# A minibinder for the phage gp6-like head-tail connector protein

Target sequence: MTIDELKAAAKLRARKMSTDELDDDVFRYVDFVLADLKRIGVAEEYLQSPEDPLIIEAVLTYVRANYSIDGNHERLMNSYNMILTKIKGGEYRSTQL

Starting binder sequence: SNLTWEERLEIGDQITKEELSEATGKDIVDAYIMPTKTGFQVFVIVEDKDGNMSFDSVDVPISLNVTLDELRDAVIKELYKKLN

Co-folded model of the target and the binder:
């Protein structure tokens, strides 16, 4: 999927809990997670057009956690941190092509 | 008529984690049902009895002109197989 599609998916999950006034904040959260993944060593090829399940889950889980009103914030943030740990230990660095 | 990517995303979002939990017998913390070029991909976060989280995904090949009922049945079928 494209980054714009990922942001649209993130916006939909946030909108179920809030108004359209959150668009800029939602997009900043998406950009934050992508930058955080890059910082821990994820190759750009996994971030330009995300297809990997853990990359997609990391983004959507972080967004959901920060707009959660149902008491799931701590469960979702814990899940996000565990997803990052799995990505860090995985094969997400540049490979020979 | 052909559904747009956004219409398919909105259809998938109508399938709740509560109904997926009931159908699979798992404690699904959250689920994301995302359109793909060949159908959908389902991402789930499952919590076990000890509080440990697991992360799974499954592809659901299906018509791009899907109804909610067709998608729900296919998602439950594929997710049940993945988690059990």
């Amino acid at each position: 999927m494209t980054i714009d599609e990922l942001k649209a998916a993130a916006k939909l999950r946030a909108r179920k809990m809030s108004t359209d006034e959150l668009d800029d904040d939602v997009f900043r959260y998406v950009d934050f997670v992508l930058a955080d993944l890059k910082r821990i060593g994820v190759a750009e090829e996994y971030l330009q057009s995300p297809e990997d399940p853990l990359i997609i889950e990391a983004v959507l889980t972080y967004v959901r956690a920060n707009y959660s009103i149902d008491g799931n914030h701590e469960r979702l943030m814990n899940s996000y941190n565990m997803i990052l740990t799995k990505i860090k230990g995985g094969e997400y660095r540049s490979t020979q092509l | 008529s052909n559904l747009t990517w956004e219409e398919r995303l909105e259809i998938g979002d109508q399938i709740t984690k509560e109904e997926l939990s009931e159908a699979t017998g798992k404690d699904i913390v959250d689920a994301y049902i995302m359109p793909t070029k060949t159908g959908f991909q389902v991402f789930v976060i499952v919590e076990d009895k000890d509080g440990n989280m697991s992360f799974d995904s499954v592809d659901v090949p299906i018509s791009l002109n899907v109804t909610l009922d067709e998608l729900r049945d296919a998602v439950i079928k594929e997710l049940y197989k993945k988690l059990n």

The site on the gp6-like head-tail connector protein is mostly helical. The first helix of the 84-residue binder lies against target A9 and L12, while three binder strands cover a surface that mixes charged residues (R13, E57, R64, R75) with nonpolar ones (P53, L60, M82, I83).

All structures and binding changes here come from computed models of each variant's interface, not from measurement. Each step makes one or more mutations in the template, the best binder so far, and is judged against it.

## The strands facing target R75 and M82

Step 1 is F55->Y. Binder F55, on the third strand, rests against target M82, I83 and K86. With tyrosine in place, the binder is predicted to bind worse, and the template stays. No reliable pose emerges, so the cause is uncertain, though a hydroxyl may be costly to bury in this largely nonpolar patch.

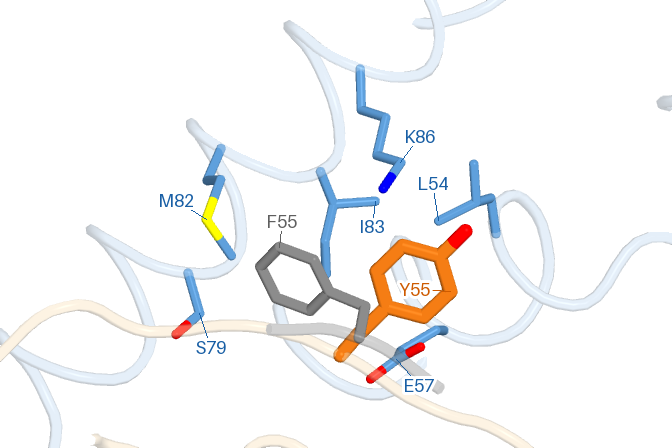
F55->Y near target M82, I83 and K86, with the old side chain in gray, the new one in orange and target residues in blue. These views use one predicted model apiece and draw its polar contacts as dashes; the text counts only contacts that most of the models share.

Step 2 is V29->W/E47->K. Both binder residues meet target R75, V29 by packing from the first strand and E47 through a salt bridge from the second. In predicted binding, the variant is on par with the template, which is retained. W29 still touches the arginine, K47 has no steady partner, and the pose shifts, moving binder W5 from target E5 and A8 to M1, A9 and I56. The salt bridge may be dispensable, or the rearrangement may offset its loss.

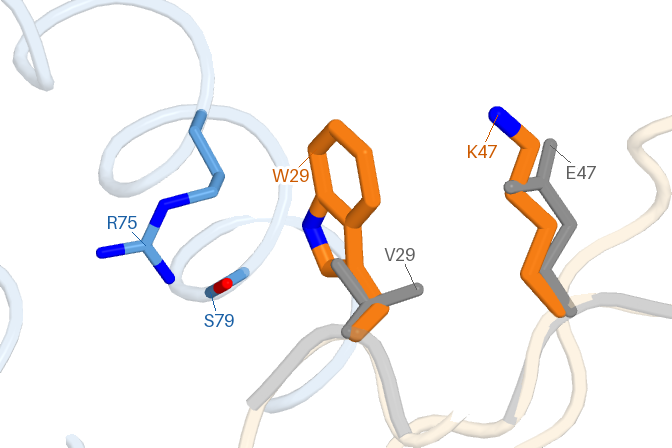
V29->W/E47->K near target R75 and S79, with the old binder superimposed on the new pose.

Step 3, M53->Y/F55->E, alters the third strand, where M53 touches target R75 and M82, and F55 covers target M82, I83 and K86. Owing to these mutations, the modelled complex weakens, and neither is kept. The binder cannot be placed with confidence. A carboxylate on a nonpolar patch is a plausible liability, but its effect is not separated from the tyrosine's.

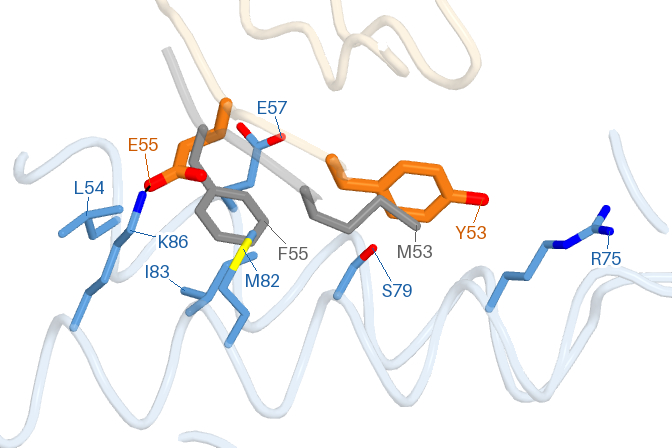
M53->Y/F55->E beside target R75, M82, I83 and K86.

## The charged center around target R13 and R64

Step 4 is K17->L/A31->G. K17, in the binder's second helix, pairs with target D70 but lies near the like charge of target R64. A31, in the first strand, makes a backbone hydrogen bond to target R13. The predicted consequence is stronger binding, and this variant becomes the template. L17 packs against target R64, G31 keeps the backbone bond, and binder D30 replaces Y32 as the hydrogen-bond partner of target T61. Relief of charge repulsion and extra room beside the strand could each contribute.

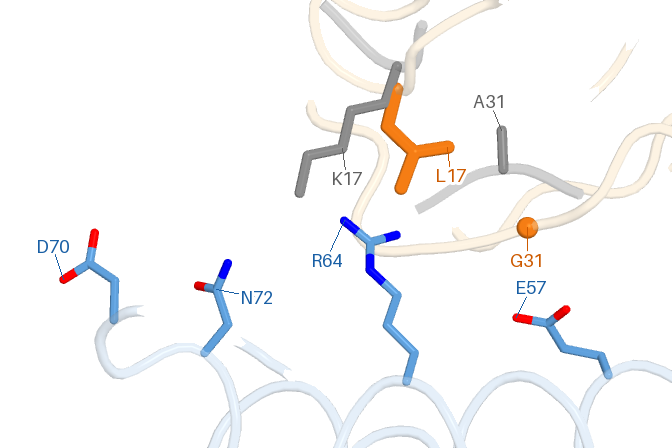
K17->L/A31->G with target E57, R64, D70 and N72.

Step 5 is D30->N, in the first strand. Binder D30 forms salt bridges with target R13 and R64, hydrogen-bonds to T61, touches L76 and sits near the like-charged E57. Under this mutation, predicted affinity goes down, so aspartate stays. N30 hydrogen-bonds to target E57 and T61 but loses both salt bridges. Since the shape hardly changes, the likely cost is charge given up with no added packing.

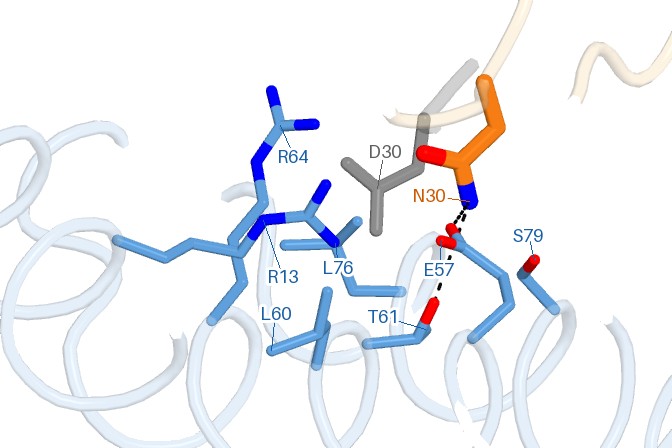
D30->N among target R13, E57, T61 and R64.

## The first helix and the adjoining sheet

Step 6 is L9->Y. Binder L9, in the first helix, lies on target A9 and L12. The variant is predicted to bind far worse and is set aside. It yields no dependable pose, but a long aromatic side chain may fit poorly where the helices meet.

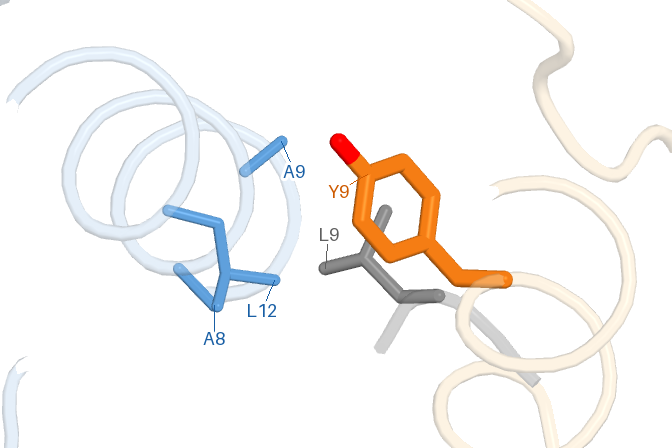
L9->Y facing target A8, A9 and L12.

Step 7 is L9->I/D13->W. One turn along from L9 and its contacts with target A9 and L12, binder D13 touches target L12 and holds K16 by a salt bridge and a backbone hydrogen bond. With both mutations in place, the binder is expected to bind much worse, and the template stands. Its placement is unresolved. Branching near the helix backbone, added bulk or the missing charge could be responsible.

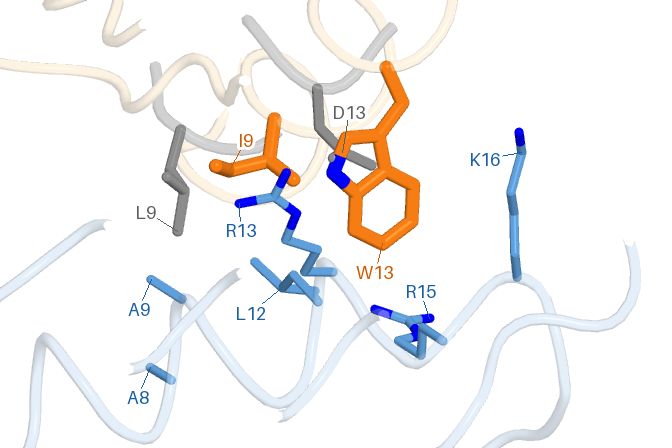
L9->I/D13->W near target A9, L12 and K16.

Step 8 is D30->N/G31->R. Binder D30 bridges target R13 and R64, and G31 has its backbone bond to target R13. In computed binding, the pair is far inferior to the template and is dropped. No trustworthy pose results. The loss is larger than with D30->N alone, suggesting that arginine adds crowding or repulsion beside the target's own arginines.

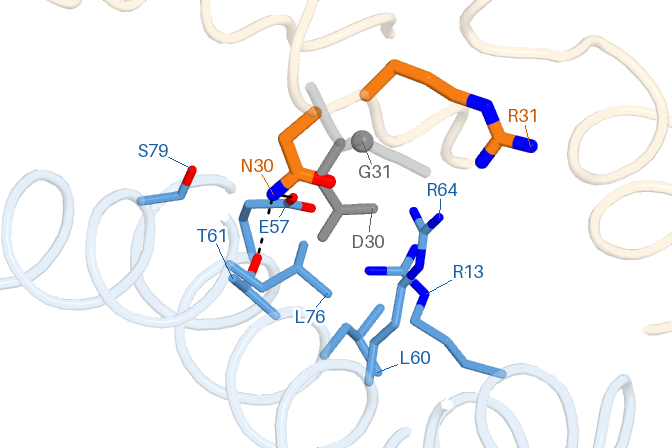
D30->N/G31->R among target R13, E57, T61 and R64.

Step 9, Y32->W/F43->H, exchanges two rings. Y32, on the first strand, covers target P53, I56, E57 and L60, while F43, on the second, meets target P53, L54 and E57. The modelled complex weakens sharply, and the template is unchanged. Without a reliable pose, a bulkier ring at one position and a more polar ring at the other both remain possible causes.

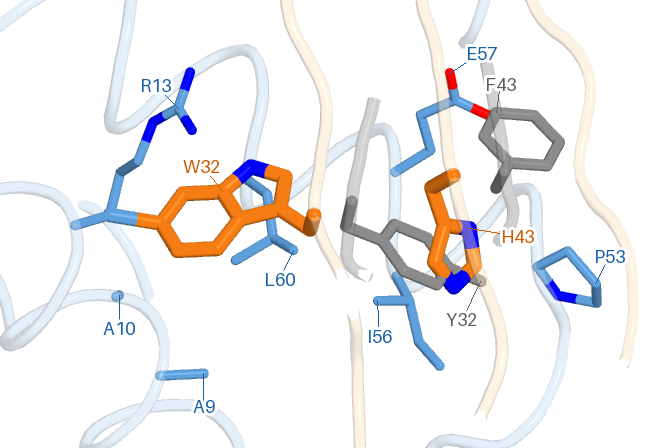
Y32->W/F43->H near target P53, I56, E57 and L60.

Step 10 is D13->E/G31->A. It lengthens the acid that contacts target L12 and K16 and restores the starting alanine at the backbone bond to target R13. The predicted consequence is greatly weakened binding, so neither is carried forward. The pose is too uncertain to explain this. Each mutation adds only one carbon, which hints at tight geometry in at least one place.

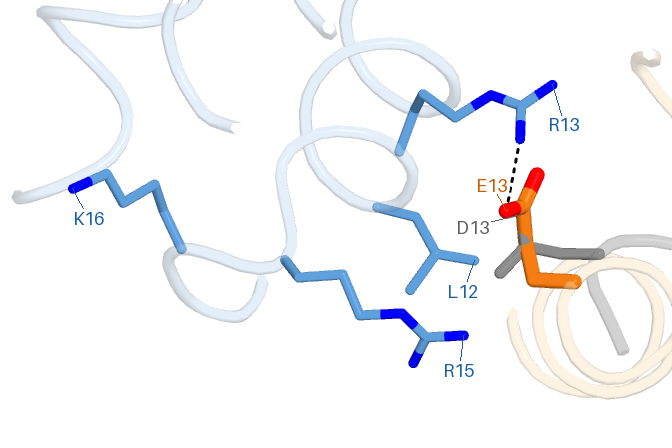
D13->E beside target L12, R13, R15 and K16.

## The sheet across target P53, T61 and S79

Step 11 is D50->N/M53->Q. Binder D50 lies in a loop with no steady target contact, and M53 now rests on target S79 and M82. Under these mutations, predicted affinity rises greatly, and both enter the template. Q53 keeps that packing and adds a hydrogen bond to target S79, while N50 remains unengaged. The new bond is an attractive explanation, although removing the loop's charge may also matter.

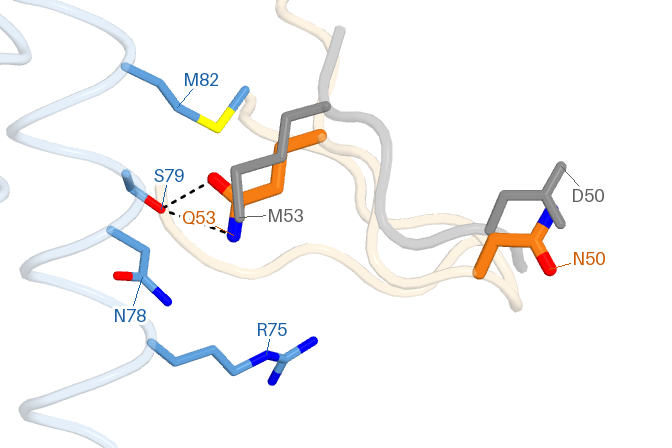
D50->N/M53->Q with target R75, N78, S79 and M82.

Step 12 is D30->Y/F55->L. Binder D30 holds target R13, R64 and T61, and F55 contacts target L54, M82, I83 and K86. This variant is predicted to bind far worse and is not kept. Y30 lies against target L60, T61, R64 and L76 without the salt bridges, L55 no longer reaches target L54, and binder G31 loses its bond to target R13. Gains elsewhere, including a salt bridge from binder D13 to that arginine, apparently fail to compensate.

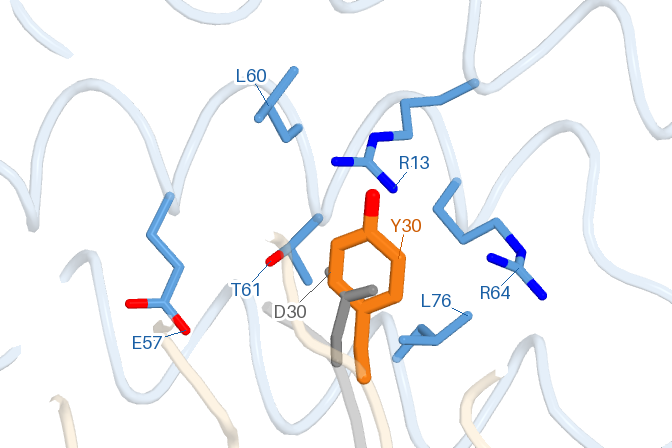
D30->Y among target R13, L60, T61, R64 and L76.

Step 13 is V29->L/D30->V. Binder V29 leans on target R75, next to D30 and its salt bridges to target R13 and R64. With these mutations, the binder is expected to bind much worse, and the template remains. No clear pose is found. Valine may be too small to repay the lost polar contacts through packing, though the leucine could share the blame.

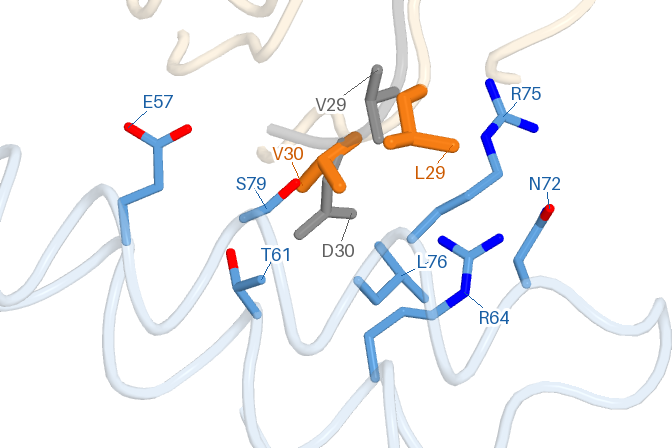
V29->L/D30->V near target T61, R64, R75 and L76.

Step 14 is F43->A, at the second-strand ring that touches target P53, L54 and E57. In predicted binding, the variant is superior to the template and replaces it. A43 only grazes target P53, but binder Q41 gains a hydrogen bond to the backbone of target E51, and binder W5 and M34 pick up target A8 and A9, respectively. Although binder Y32 and Q53 lose some packing, removing the ring may let the surfaces settle together more favorably.

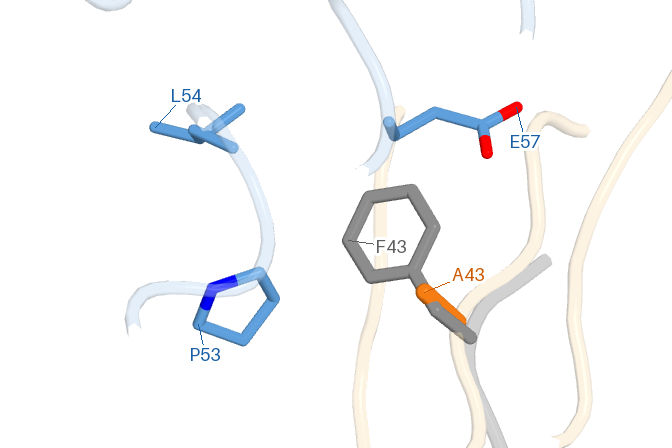
F43->A facing target P53, L54 and E57.

Step 15 is I45->T/F55->Y. I45, on the second strand, contacts target E57, S79, M82 and I83, while F55 now spans target P53, L54, E57, M82, I83 and K86. Owing to the pair, the modelled complex weakens greatly, and the template stays. T45 trades its packing for a hydrogen bond to target E57, Y55 retains only target L54, I83 and K86, and binder Q53 loses its bond to the backbone of target S79. Hydroxyl groups seem a poor exchange for nonpolar contact here.

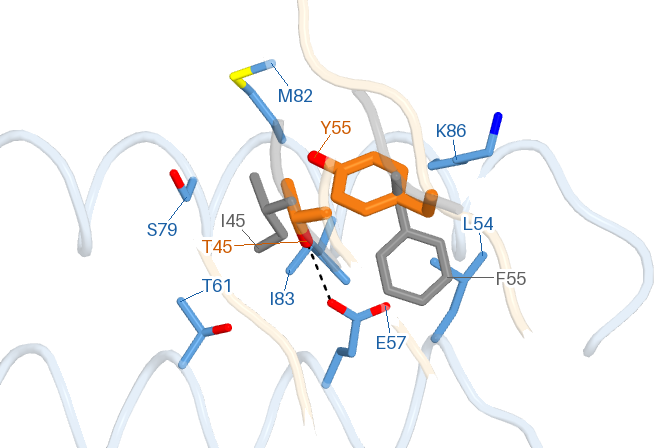
I45->T/F55->Y against target L54, E57, S79, M82 and I83.

## The center and its nonpolar flanks

Step 16 is D30->F, replacing the acid that engages target R13, R64, T61 and L76. The predicted consequence is roughly preserved binding, and the template keeps aspartate. F30 packs against target R13, L60, T61, R64 and L76. Broad contact with a ring may repay the lost salt bridges in a way asparagine cannot. The large loss in step 12 could therefore stem from tyrosine's hydroxyl or from F55->L, although the templates differ.

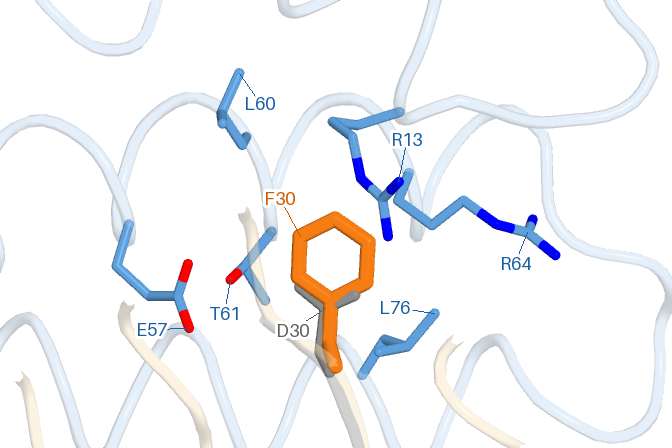
D30->F among target R13, L60, T61, R64 and L76.

Step 17 is W5->L/L9->I. In the first helix, W5 lies on target E5 and A8, and L9 on target A9 and L12. Under these mutations, predicted affinity falls, and neither is adopted. L5 reaches only target E5, and I9 merely brushes target L12. Thinner packing between the helices is the likely cause.

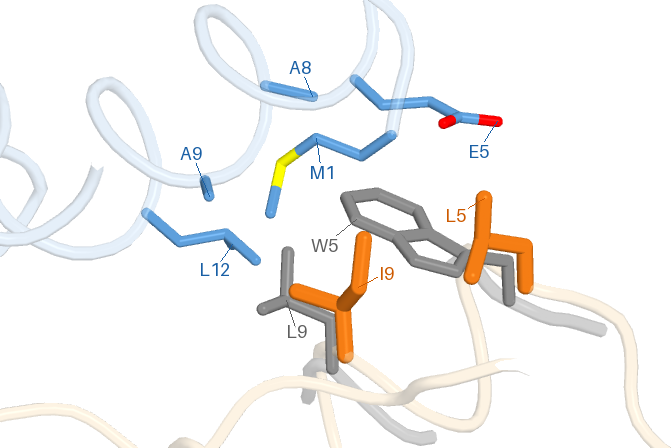
W5->L/L9->I facing target E5, A8, A9 and L12.

Step 18 applies F55->Y alone to the current template, where the ring contacts target P53, L54, E57, M82, I83 and K86. The variant is predicted to bind far worse, so phenylalanine stays. Yet Y55 keeps all these neighbors and adds hydrogen bonds to the backbone of target P53 and L54. The contacts do not explain the loss, though stripping water from the hydroxyl may cost more than its bonds return.

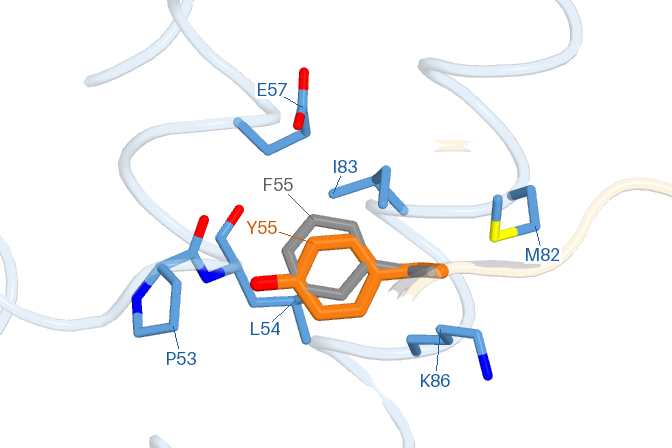
F55->Y with target P53, L54, E57, M82, I83 and K86.

## The whole interface

The best design overall is the template from step 14, carrying K17->L/A31->G/F43->A/D50->N/M53->Q. It is predicted to bind far better than the start, and its interface is modelled with confidence.

Final binder sequence: SNLTWEERLEIGDQITLEELSEATGKDIVDGYIMPTKTGFQVAVIVEDKNGNQSFDSVDVPISLNVTLDELRDAVIKELYKKLN

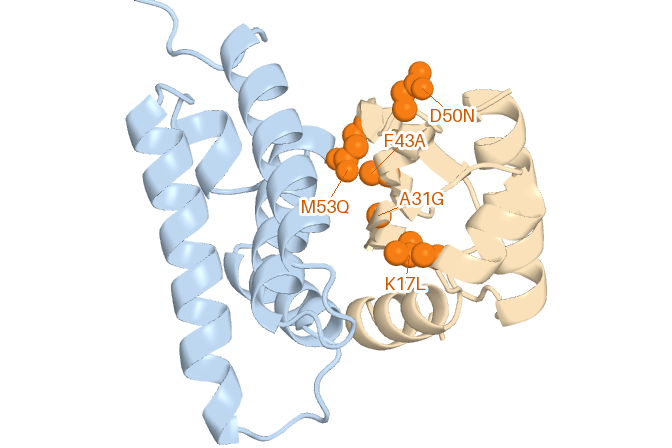
The final complex, with the target in pale blue, the binder in pale orange and side chains that differ from the start as orange spheres.

The predictions favor nonpolar packing on either side of a charged center. On one side, binder F55 and I45 cover the patch around target M82 and I83. On the other, binder W5 and L9 lie along target A8, A9 and L12. Between them, binder D30 pairs with target R13 and R64, with phenylalanine an about equal alternative, while G31 bonds through the backbone to target R13 and Y32 covers target I56 and L60.

The models also prefer alanine to phenylalanine at binder position 43. They favor a glutamine at 53 that can hydrogen-bond to target S79, together with N50, and an uncharged leucine at 17 together with G31, each supported only as a pair.

The clearest things to avoid in the binder, by these predictions, are tyrosine at 55 or 9 and asparagine at 30. Paired mutations add caution about enlarging binder positions 13 and 31, placing isoleucine at 9 and making 45 polar.